# Editing a minibinder against a Nocardia TetR/AcrR regulator

A tryptophan offers its broad, flat ring at one end of this site on a TetR/AcrR family transcriptional regulator from Nocardia farcinica. Every structure and outcome here is a prediction rather than a measurement.

The target: MCSVAAPKNSSDPARTLTLLWGLHPKPGRKGLTVATIVAAGIEVADAEGLDAVTMRRVSERLGVGAMSLYTHVPGKTDLVELMHDAVLADLYRDPGEPAAAGDWRAGLTLVAQRNWQLYQQHPWLLGLIGTRPVPGPHSIAKYEAELRPLDGLGHGDVEMDAVLTLVLTHVQGTARLAATSAAPPPAAHHTETHALGRQVGSQLFDGVQCGQIDLDIRLGVEHEPAHGHAVAGVMLVARR

The starting 70-residue minibinder: MSESEENEELAELLILALRYVERKIRALRARYRRLRRSGSDDEREEILKEIAGYQRYGQALVELLEEALQ

Backbone model:
Amino acid sequence: MCSVAAPKNSSDPARTLTLLWGLHPKPGRKGLTVATIVAAGIEVADAEGLDAVTMRRVSERLGVGAMSLYTHVPGKTDLVELMHDAVLADLYRDPGEPAAAGDWRAGLTLVAQRNWQLYQQHPWLLGLIGTRPVPGPHSIAKYEAELRPLDGLGHGDVEMDAVLTLVLTHVQGTARLAATSAAPPPAAHHTETHALGRQVGSQLFDGVQCGQIDLDIRLGVEHEPAHGHAVAGVMLVARR
Amino acid sequence: MSESEENEELAELLILALRYVERKIRALRARYRRLRRSGSDDEREEILKEIAGYQRYGQALVELLEEALQ
């Protein structure tokens, strides 16, 4: 039998999605579940980084044989996607929290702050940059909550997605730069983390406060199929 | 609570996931159209690969939704 393990990690969406959505969970043996395996993986990643997450290392942390893990989670790529979705649980108290922060600017500022805090809590998420997200239940709930501040402002759903993507990509890039640049390490405590989150949010919207184009209104008014809204938004931030 | 109520909630979430996938594909197609005039062949090929990836997610999510509705 010819094994077709060729494009390993990029060719199993049905398997990963089945695990993420839990429709066909395998019965646990001796209390072992997908949830306990994922939690152990997160503990390893939080303590030692993503490269330390192996099926062997996780099985050692759980006190089980590695073969027991494979009956629940068939590979490391599946485990990492499950870990990614799991850390998104409880990012917001409820799906209305971002929209309830105030107007669209306050809502997107909260979104930026929470995503910044998430990267500080789980820095290994920065190692997943450039991969296509697998849409699990917590990632979809997150997406829906984060779009709500943009509802009712006259934008189509593709434009709303583009605005949210711009915000999230900026936060991710800023978090990656902070993690790789040797910016003088602040005295590490919770107050510093909150201050950095507020700084990132302020940087995203500073041009709006200075009387520059209202991001939401300008994207809606200037929407054209082939130009220039994302470019215009970037240029406005650069002029500050 | 009941298994029927859990399947209904799961189905609602899967419908939102399919809307997410559809929206991403539409955004990628709009980006592909913009790049036809000025983008490199490599950039266009990467967008097509991303569309195919989301299409595979959509196929898998439809199967999950059909099972949840049984």
């Amino acid at each position: 039998m010819c094994s077709v393990a060729a494009p390993k990690n990029s060719s199993d969406p049905a398997r990963t999605l089945t695990l993420l959505w839990g429709l066909h969970p395998k019965p646990g043996r001796k209390g072992l579940t997908v949830a306990t395996i994922v939690a152990a993986g997160i503990e390893v990643a939080d303590a030692e980084g993503l490269d330390a997450v192996t099926m062997r290392r996780v099985s050692e942390r759980l006190g089980v044989g590695a073969m027991s893990l494979y009956t629940h989670v068939p590979g490391k790529t599946d485990l990492v996607e499950l870990m990614h979705d799991a850390v998104l649980a409880d990012l917001y108290r409820d799906p209305g929290e971002p929209a309830a922060a105030g107007d669209w600017r306050a809502g997107l500022t909260l979104v930026a702050q929470r995503n910044w805090q998430l990267y500080q809590q789980h820095p290994w998420l920065l190692g997943l940059i450039g991969t296509r997200p697998v849409p699990g239940p917590h990632s979809i709930a997150k997406y829906e909550a984060e779009l709500r501040p943009l509802d009712g402002l006259g934008h189509g759903d593709v434009e709303m997605d583009a605005v949210l993507t711009l915000v999230l990509t900026h936060v991710q890039g800023t978090a990656r730069l902070a993690a790789t640049s040797a910016a003088p390490p602040p005295a590490a405590h919770h107050t510093e983390t909150h201050a950095l989150g507020r700084q990132v949010g302020s940087q995203l919207f500073d041009g709006v406060q200075c009387g520059q184009i209202d991001l939401d209104i300008r994207l809606g008014v200037e929407h054209e199929p082939a130009h220039g809204h994302a470019v215009a938004g970037v240029m406005l931030v650069a002029r500050r | 609570m009941s298994e029927s109520e859990e399947n209904e909630e799961l189905a609602e979430l899967l419908i939102l996931a399919l809307r997410y996938v559809e929206r991403k594909i539409r955004a990628l197609r709009a980006r592909y159209r913009r790049l036809r005039r000025s983008g490199s062949d490599d950039e266009r090929e990467e967008i097509l690969k991303e569309i195919a990836g989301y299409q595979r997610y959509g196929q898998a999510l439809v199967e999950l939704l059909e099972e949840a509705l049984q």

Binder leucines surround that tryptophan, Trp21. The binder's first helix runs past target Ile140 and Tyr143 toward the acidic Asp157 and Asp161, while its second meets target Leu17 and the loop from Arg132 to Pro135. Each mutant is made from, and compared with, the best design so far, called the parent sequence.

## Tyr20Asn + Arg23Lys

In the first helix, Tyr20 rests against target Pro135, Ile140 and Tyr143, while Arg23 hydrogen-bonds to Tyr143 and pairs with Asp157. Does replacing both weaken binding?

Yes, predicted binding falls sharply. Both new residues turn to target Glu144, and the lost ring packing and Tyr143 hydrogen bond may outweigh that gain.

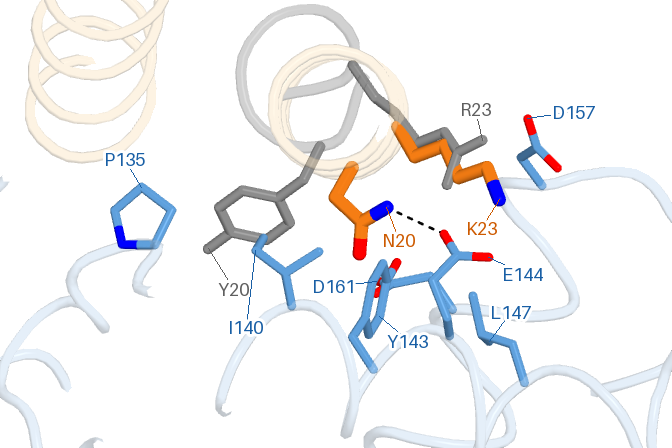
Tyr20Asn + Arg23Lys near target Tyr143, Glu144 and Asp157, with old side chains gray, new ones orange and target residues blue. The close-ups each come from a single predicted structure, whose polar contacts are dashed; some don't hold up in repeat predictions, and the text doesn't count them.

## Tyr20Phe + Val21Ile

Beside Tyr20, binder Val21 only grazes target Pro135. Is this mutant predicted to strengthen or weaken binding?

It is predicted to weaken it. Both positions keep their contacts, which leaves the loss unexplained.

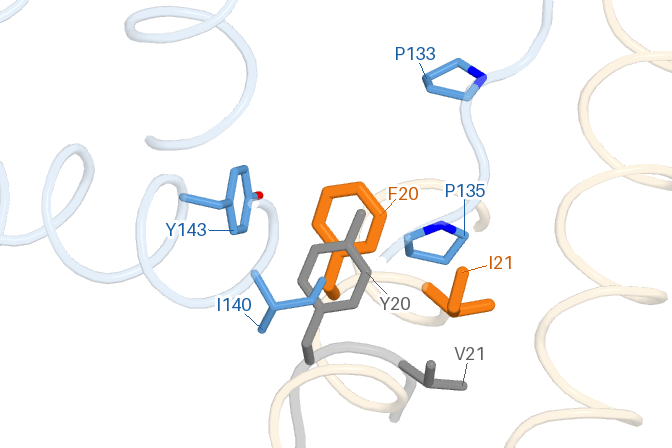
Tyr20Phe + Val21Ile near target Pro135, Ile140 and Tyr143.

## Leu10Ile + Tyr20Met + Arg26Ile

Flanking Tyr20, Leu10 touches target Trp21 and Leu23, and Arg26 pairs with target Asp157. How is binding affected by editing all three?

It isn't, really, in the prediction. Ile10 loses Trp21 and Ile26 loses the salt bridge, but Met20 keeps the tyrosine's partners, suggesting that a long nonpolar chain can stand in.

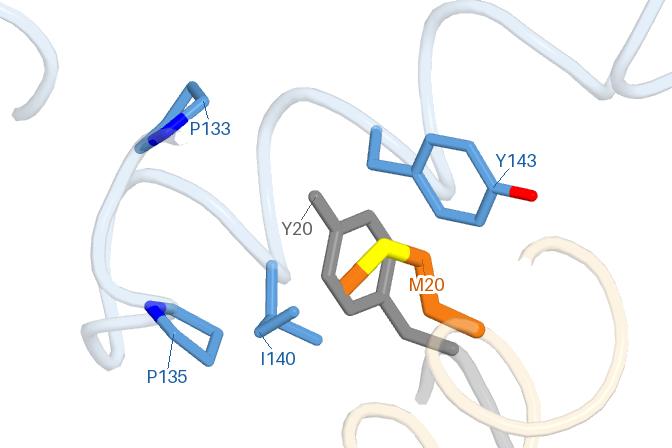
Tyr20Met near target Pro135, Ile140 and Tyr143.

## Leu10Ile + Leu16Ile + Tyr54Glu

Leu10 meets target Trp21, Leu16 meets target Glu144, and the second helix's Tyr54 lies against target Arg132. Is this mutant a gain or a loss?

Seemingly a large loss in computed binding. The binder shifts, and the isoleucines let go of Trp21 and Glu144. Glu54 still touches Arg132 but may miss the ring's flat face.

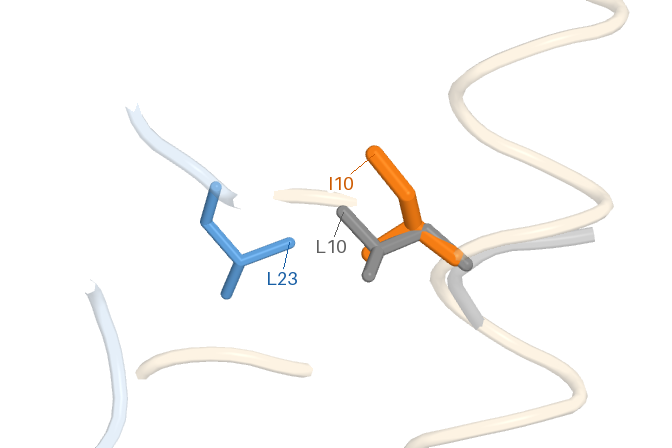
Leu10Ile near target Leu23, with the old binder laid onto the new pose.

## Leu13Met + Ala60Ile

Leu13 touches target Trp21, and Ala60, in the second helix, touches target Ala14. Should these edits be avoided?

No, they boost predicted binding, and both enter the parent sequence. Met13 adds target Ile140 and Ala141, while Ile60 adds target Pro13 and Leu17. Either or both may help by burying more nonpolar surface.

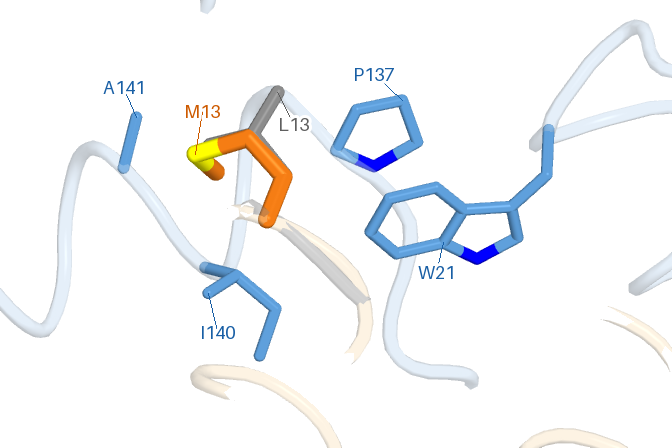
Leu13Met near target Trp21, Ile140 and Ala141.

## Tyr20Ser + Gln55Arg + Leu64Val

Tyr20 covers target Pro135, Gln55 has no lasting partner, and Leu64 nestles among target Leu17, Thr18, Trp21 and Leu23. Do these edits weaken binding?

Yes, modelled binding drops steeply. Ser20 trades Pro135 for a hydrogen bond to target Glu144, and Val64 scarcely reaches the target. Both shorter side chains probably leave gaps.

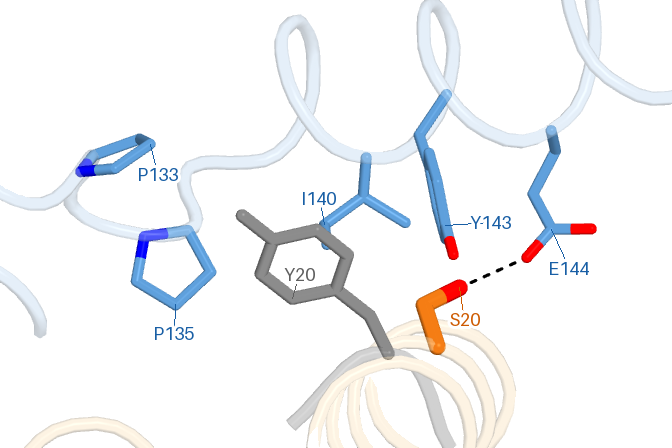
Tyr20Ser near target Pro135, Tyr143 and Glu144.

## Leu14Val + Tyr20Pro + Arg56Asn

Tyr20 changes again, along with Leu14, which touches target Trp21, and Arg56, which brushes target Pro13 and Ala14. Is binding predicted to strengthen or weaken?

To weaken, and by a lot. Val14 and Asn56 lose touch, and Pro20 keeps only target Ile140. Proline, lacking a backbone amide hydrogen, may also distort the helix.

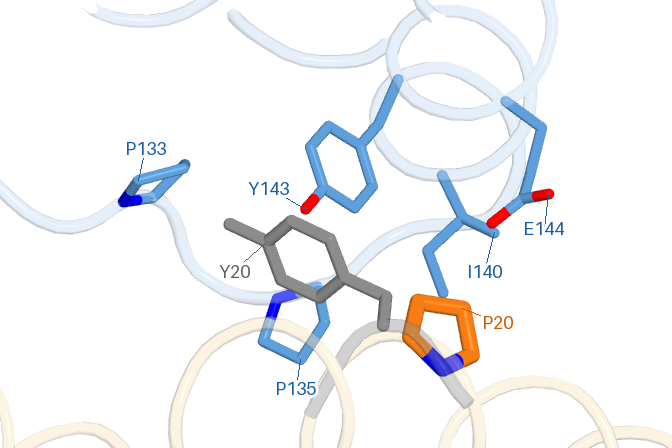
Tyr20Pro near target Pro135, Ile140 and Tyr143.

## Leu14Pro + Ile60Arg

Leu14 leans on target Trp21, and Ile60 covers target Pro13, Ala14 and Leu17. How is predicted binding affected?

Very negatively. Arg60 loses Pro13, Pro14 hardly meets Trp21, and binder Leu10 and Leu64 leave that ring too. A disturbed helix and a charge on a nonpolar patch are both plausible causes.

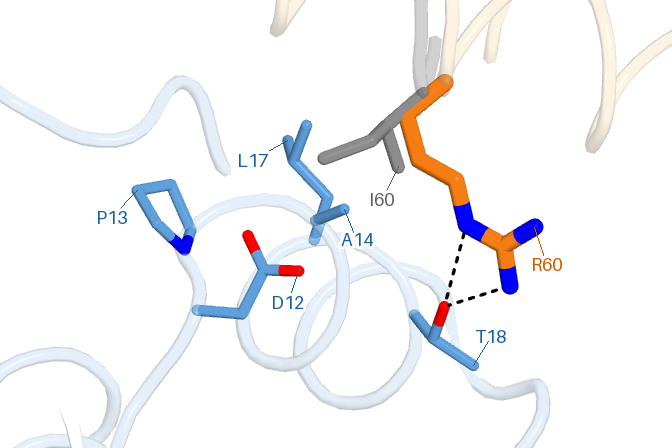
Ile60Arg near target Pro13, Ala14 and Leu17.

## Lys24Arg + Tyr54Gln

Lys24 forms a salt bridge with target Asp161, while Tyr54 rests on target Arg132. Would you call this mutant a gain or a loss?

The prediction is a loss. Arg24 keeps the bridge but approaches the likewise positive Arg132, and Gln54 loses contact. Repulsion and lost packing could each contribute.

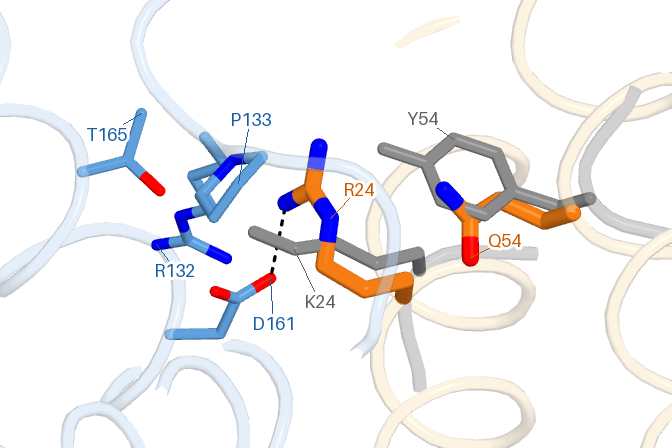
Lys24Arg + Tyr54Gln near target Arg132 and Asp161.

## Arg23Ile + Leu48Thr + Glu50Asp

Arg23 bonds with target Tyr143 and Asp157, Leu48 skims target Val4, and Glu50 pairs with target Arg132. Should this combination be avoided?

No, predicted binding improves, and all three edits join the parent sequence. Ile23 lies against target Asp157, Val158 and Asp161 without the polar bonds, Thr48 sits clear, and Asp50 keeps the salt bridge. These contacts offer no clear reason for the gain.

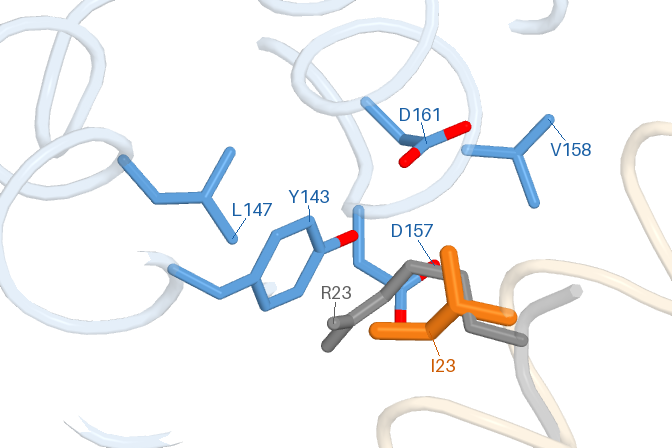
Arg23Ile near target Asp157, Val158 and Asp161.

## Leu10Gln + Lys24Gln + Tyr54Phe

The old residues meet target Trp21, Asp161 and Arg132, respectively. Do the edits weaken binding?

No, predicted binding looks unaffected. Gln10 hydrogen-bonds to the Trp21 backbone, Gln24 hydrogen-bonds to Asp161, and Phe54 stays on Arg132. Keeping each partner may be enough.

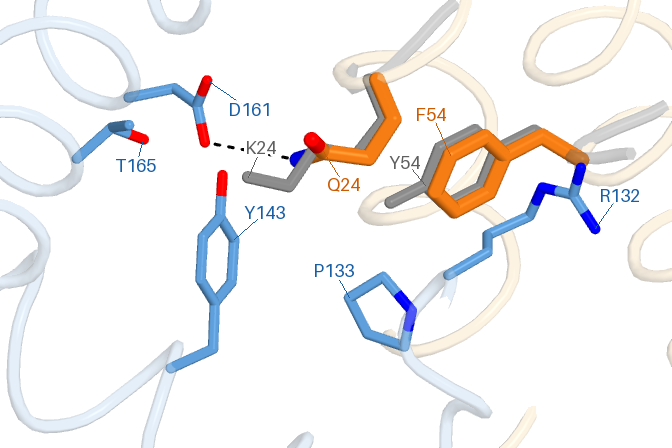
Lys24Gln + Tyr54Phe near target Arg132 and Asp161.

## Tyr54Phe + Glu67Arg

Tyr54 lies on target Arg132, while Glu67, near the binder's end, has no stable contact in this parent sequence. Is the mutant predicted to bind more strongly or more weakly?

Neither, as computed binding stays about the same. Arg67 just brushes target Leu23, and Phe54 retains Arg132, suggesting that the hydroxyl is dispensable.

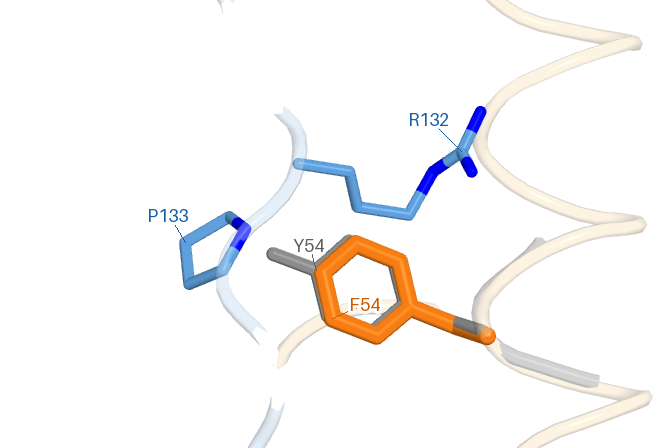
Tyr54Phe near target Arg132 and Pro133.

## Lys24Tyr + Arg34Asp + Tyr54Trp

Lys24 pairs with target Asp161, Arg34 is outside the interface, and Tyr54 touches target Arg132. How does binding respond?

Negatively, in the prediction. The binder shifts, with Tyr24 and Trp54 both against Arg132, and the salt bridges from binder positions 24 and 50 disappear. The bulky rings may crowd this loop.

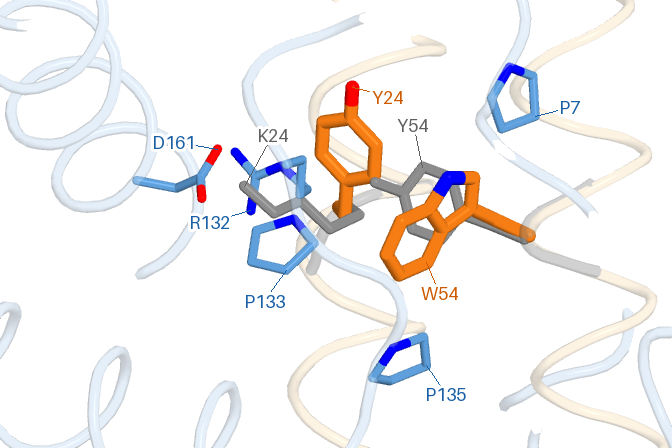
Lys24Tyr + Tyr54Trp near target Arg132, Pro135 and Asp161, with the old binder laid onto the new pose.

## Met13Phe + Tyr54Gln + Leu64Thr

Met13 spans target Trp21, Pro137, Ile140 and Ala141, Tyr54 meets target Arg132, and Leu64 covers target Leu17, Thr18 and Trp21. Is this a gain or a loss, in your view?

Seemingly a heavy loss in modelled binding. Phe13 keeps only Trp21, Gln54 hardly reaches Arg132, and Thr64 touches just target Leu23. Thinner packing across these positions is the likely cause.

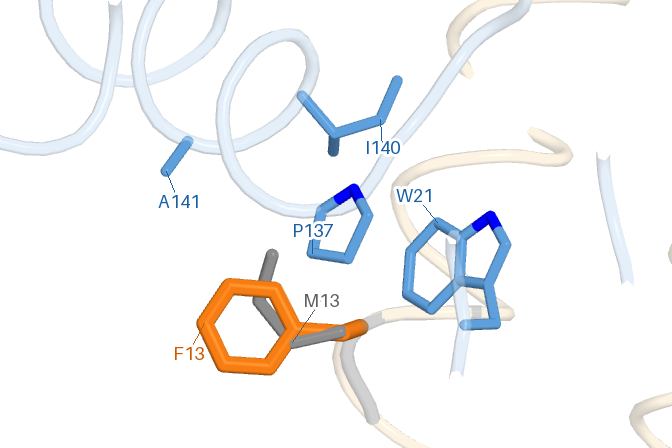
Met13Phe near target Trp21, Pro137, Ile140 and Ala141.

## Ala52Gly + Tyr54Phe

Ala52 has no regular contact with the target, while nearby Tyr54 leans on target Arg132. Should this pair be avoided?

Not necessarily, since it is predicted to be neutral. Gly52 stays clear, and Phe54 again appears to preserve the ring's role.

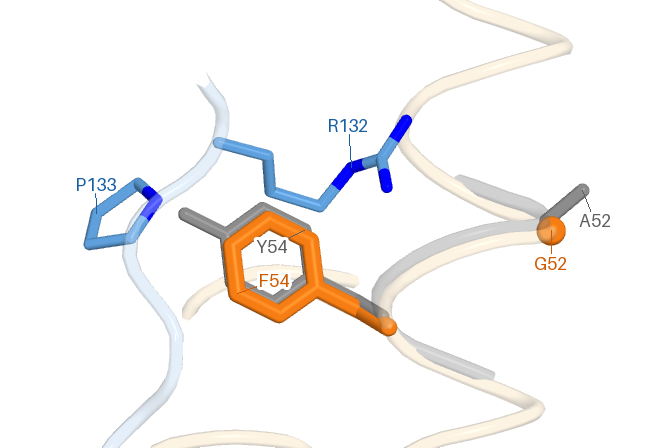
Ala52Gly + Tyr54Phe with target Arg132 and Pro133.

## Arg19Leu + Tyr20His + Arg56Tyr

Arg19 grazes target Asp157, Tyr20 sits on target Pro135, Ile140 and Tyr143, and Arg56 skims target Pro13 and Ala14. Do these edits weaken binding?

Yes, they are predicted to. Leu19 loses contact, Tyr56 settles on Pro13, and His20 exchanges Pro135 for a hydrogen bond to target Glu144. As with asparagine and serine, that looks like a poor trade.

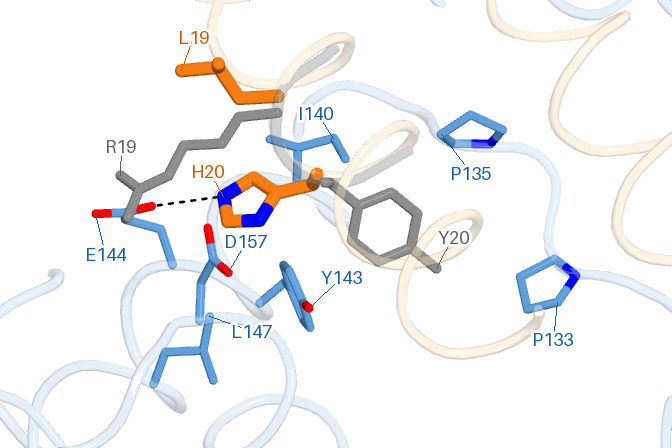
Arg19Leu + Tyr20His near target Pro135, Glu144 and Asp157.

## Leu18Ile + Tyr20Phe

Leu18 lies off the interface, while Tyr20 occupies the patch around target Ile140. Is binding predicted to strengthen or weaken?

Neither, as it stays about level. Ile18 remains clear, and Phe20 keeps the tyrosine's partners. The earlier loss with Phe20 may therefore reflect Val21Ile or the different parent sequence.

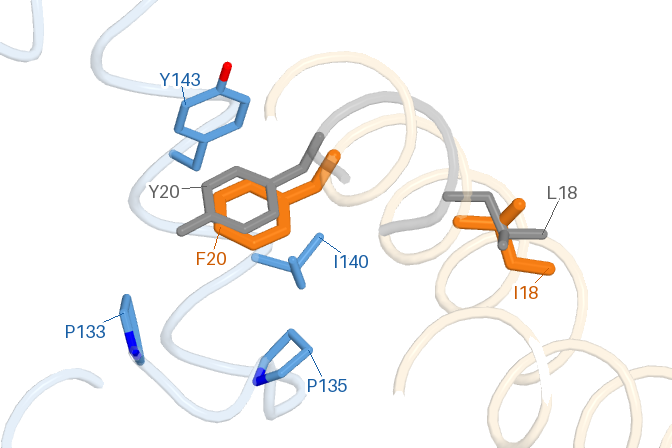
Leu18Ile + Tyr20Phe with target Pro135, Ile140 and Tyr143.

## What this target wants from a binder

The best design carries Leu13Met + Arg23Ile + Leu48Thr + Glu50Asp + Ala60Ile. It is predicted to bind better than the start, with a confidently modelled interface.

Its sequence: MSESEENEELAEMLILALRYVEIKIRALRARYRRLRRSGSDDEREEITKDIAGYQRYGQILVELLEEALQ

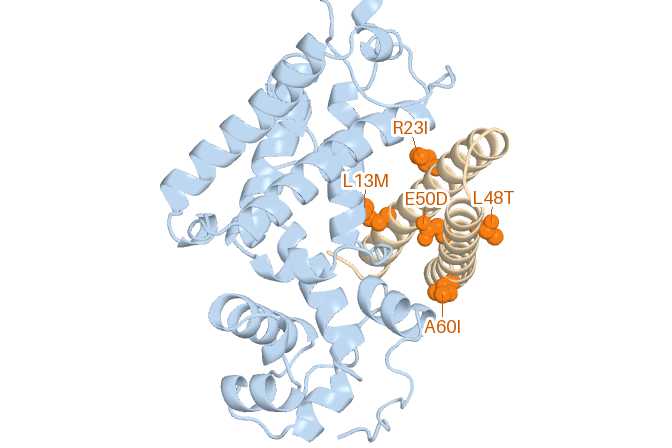
The final complex, with the target pale blue, the binder pale orange and side chains that differ from the start as orange spheres.

The predictions favor nonpolar cover for target Trp21 and its surroundings, supplied by binder Met13, Leu14, Ile60 and Leu64. At binder position 20, they favor tyrosine, with methionine or phenylalanine as possible substitutes that also span target Pro135, Ile140 and Tyr143.

Around target Arg132, they favor tyrosine or phenylalanine at binder position 54 and an acidic residue at 50. Binder Tyr57 lies along the same loop, though no mutant tests it. Near target Asp161, lysine or glutamine suits binder position 24, and isoleucine fits at 23.

The predictions disfavor prolines in the binder's first helix, small or polar replacements at 20, shorter side chains at 14 and 64, loss of the ring at 54, and extra bulk beside target Arg132. Because every mutant combines edits, each of these preferences remains an inference.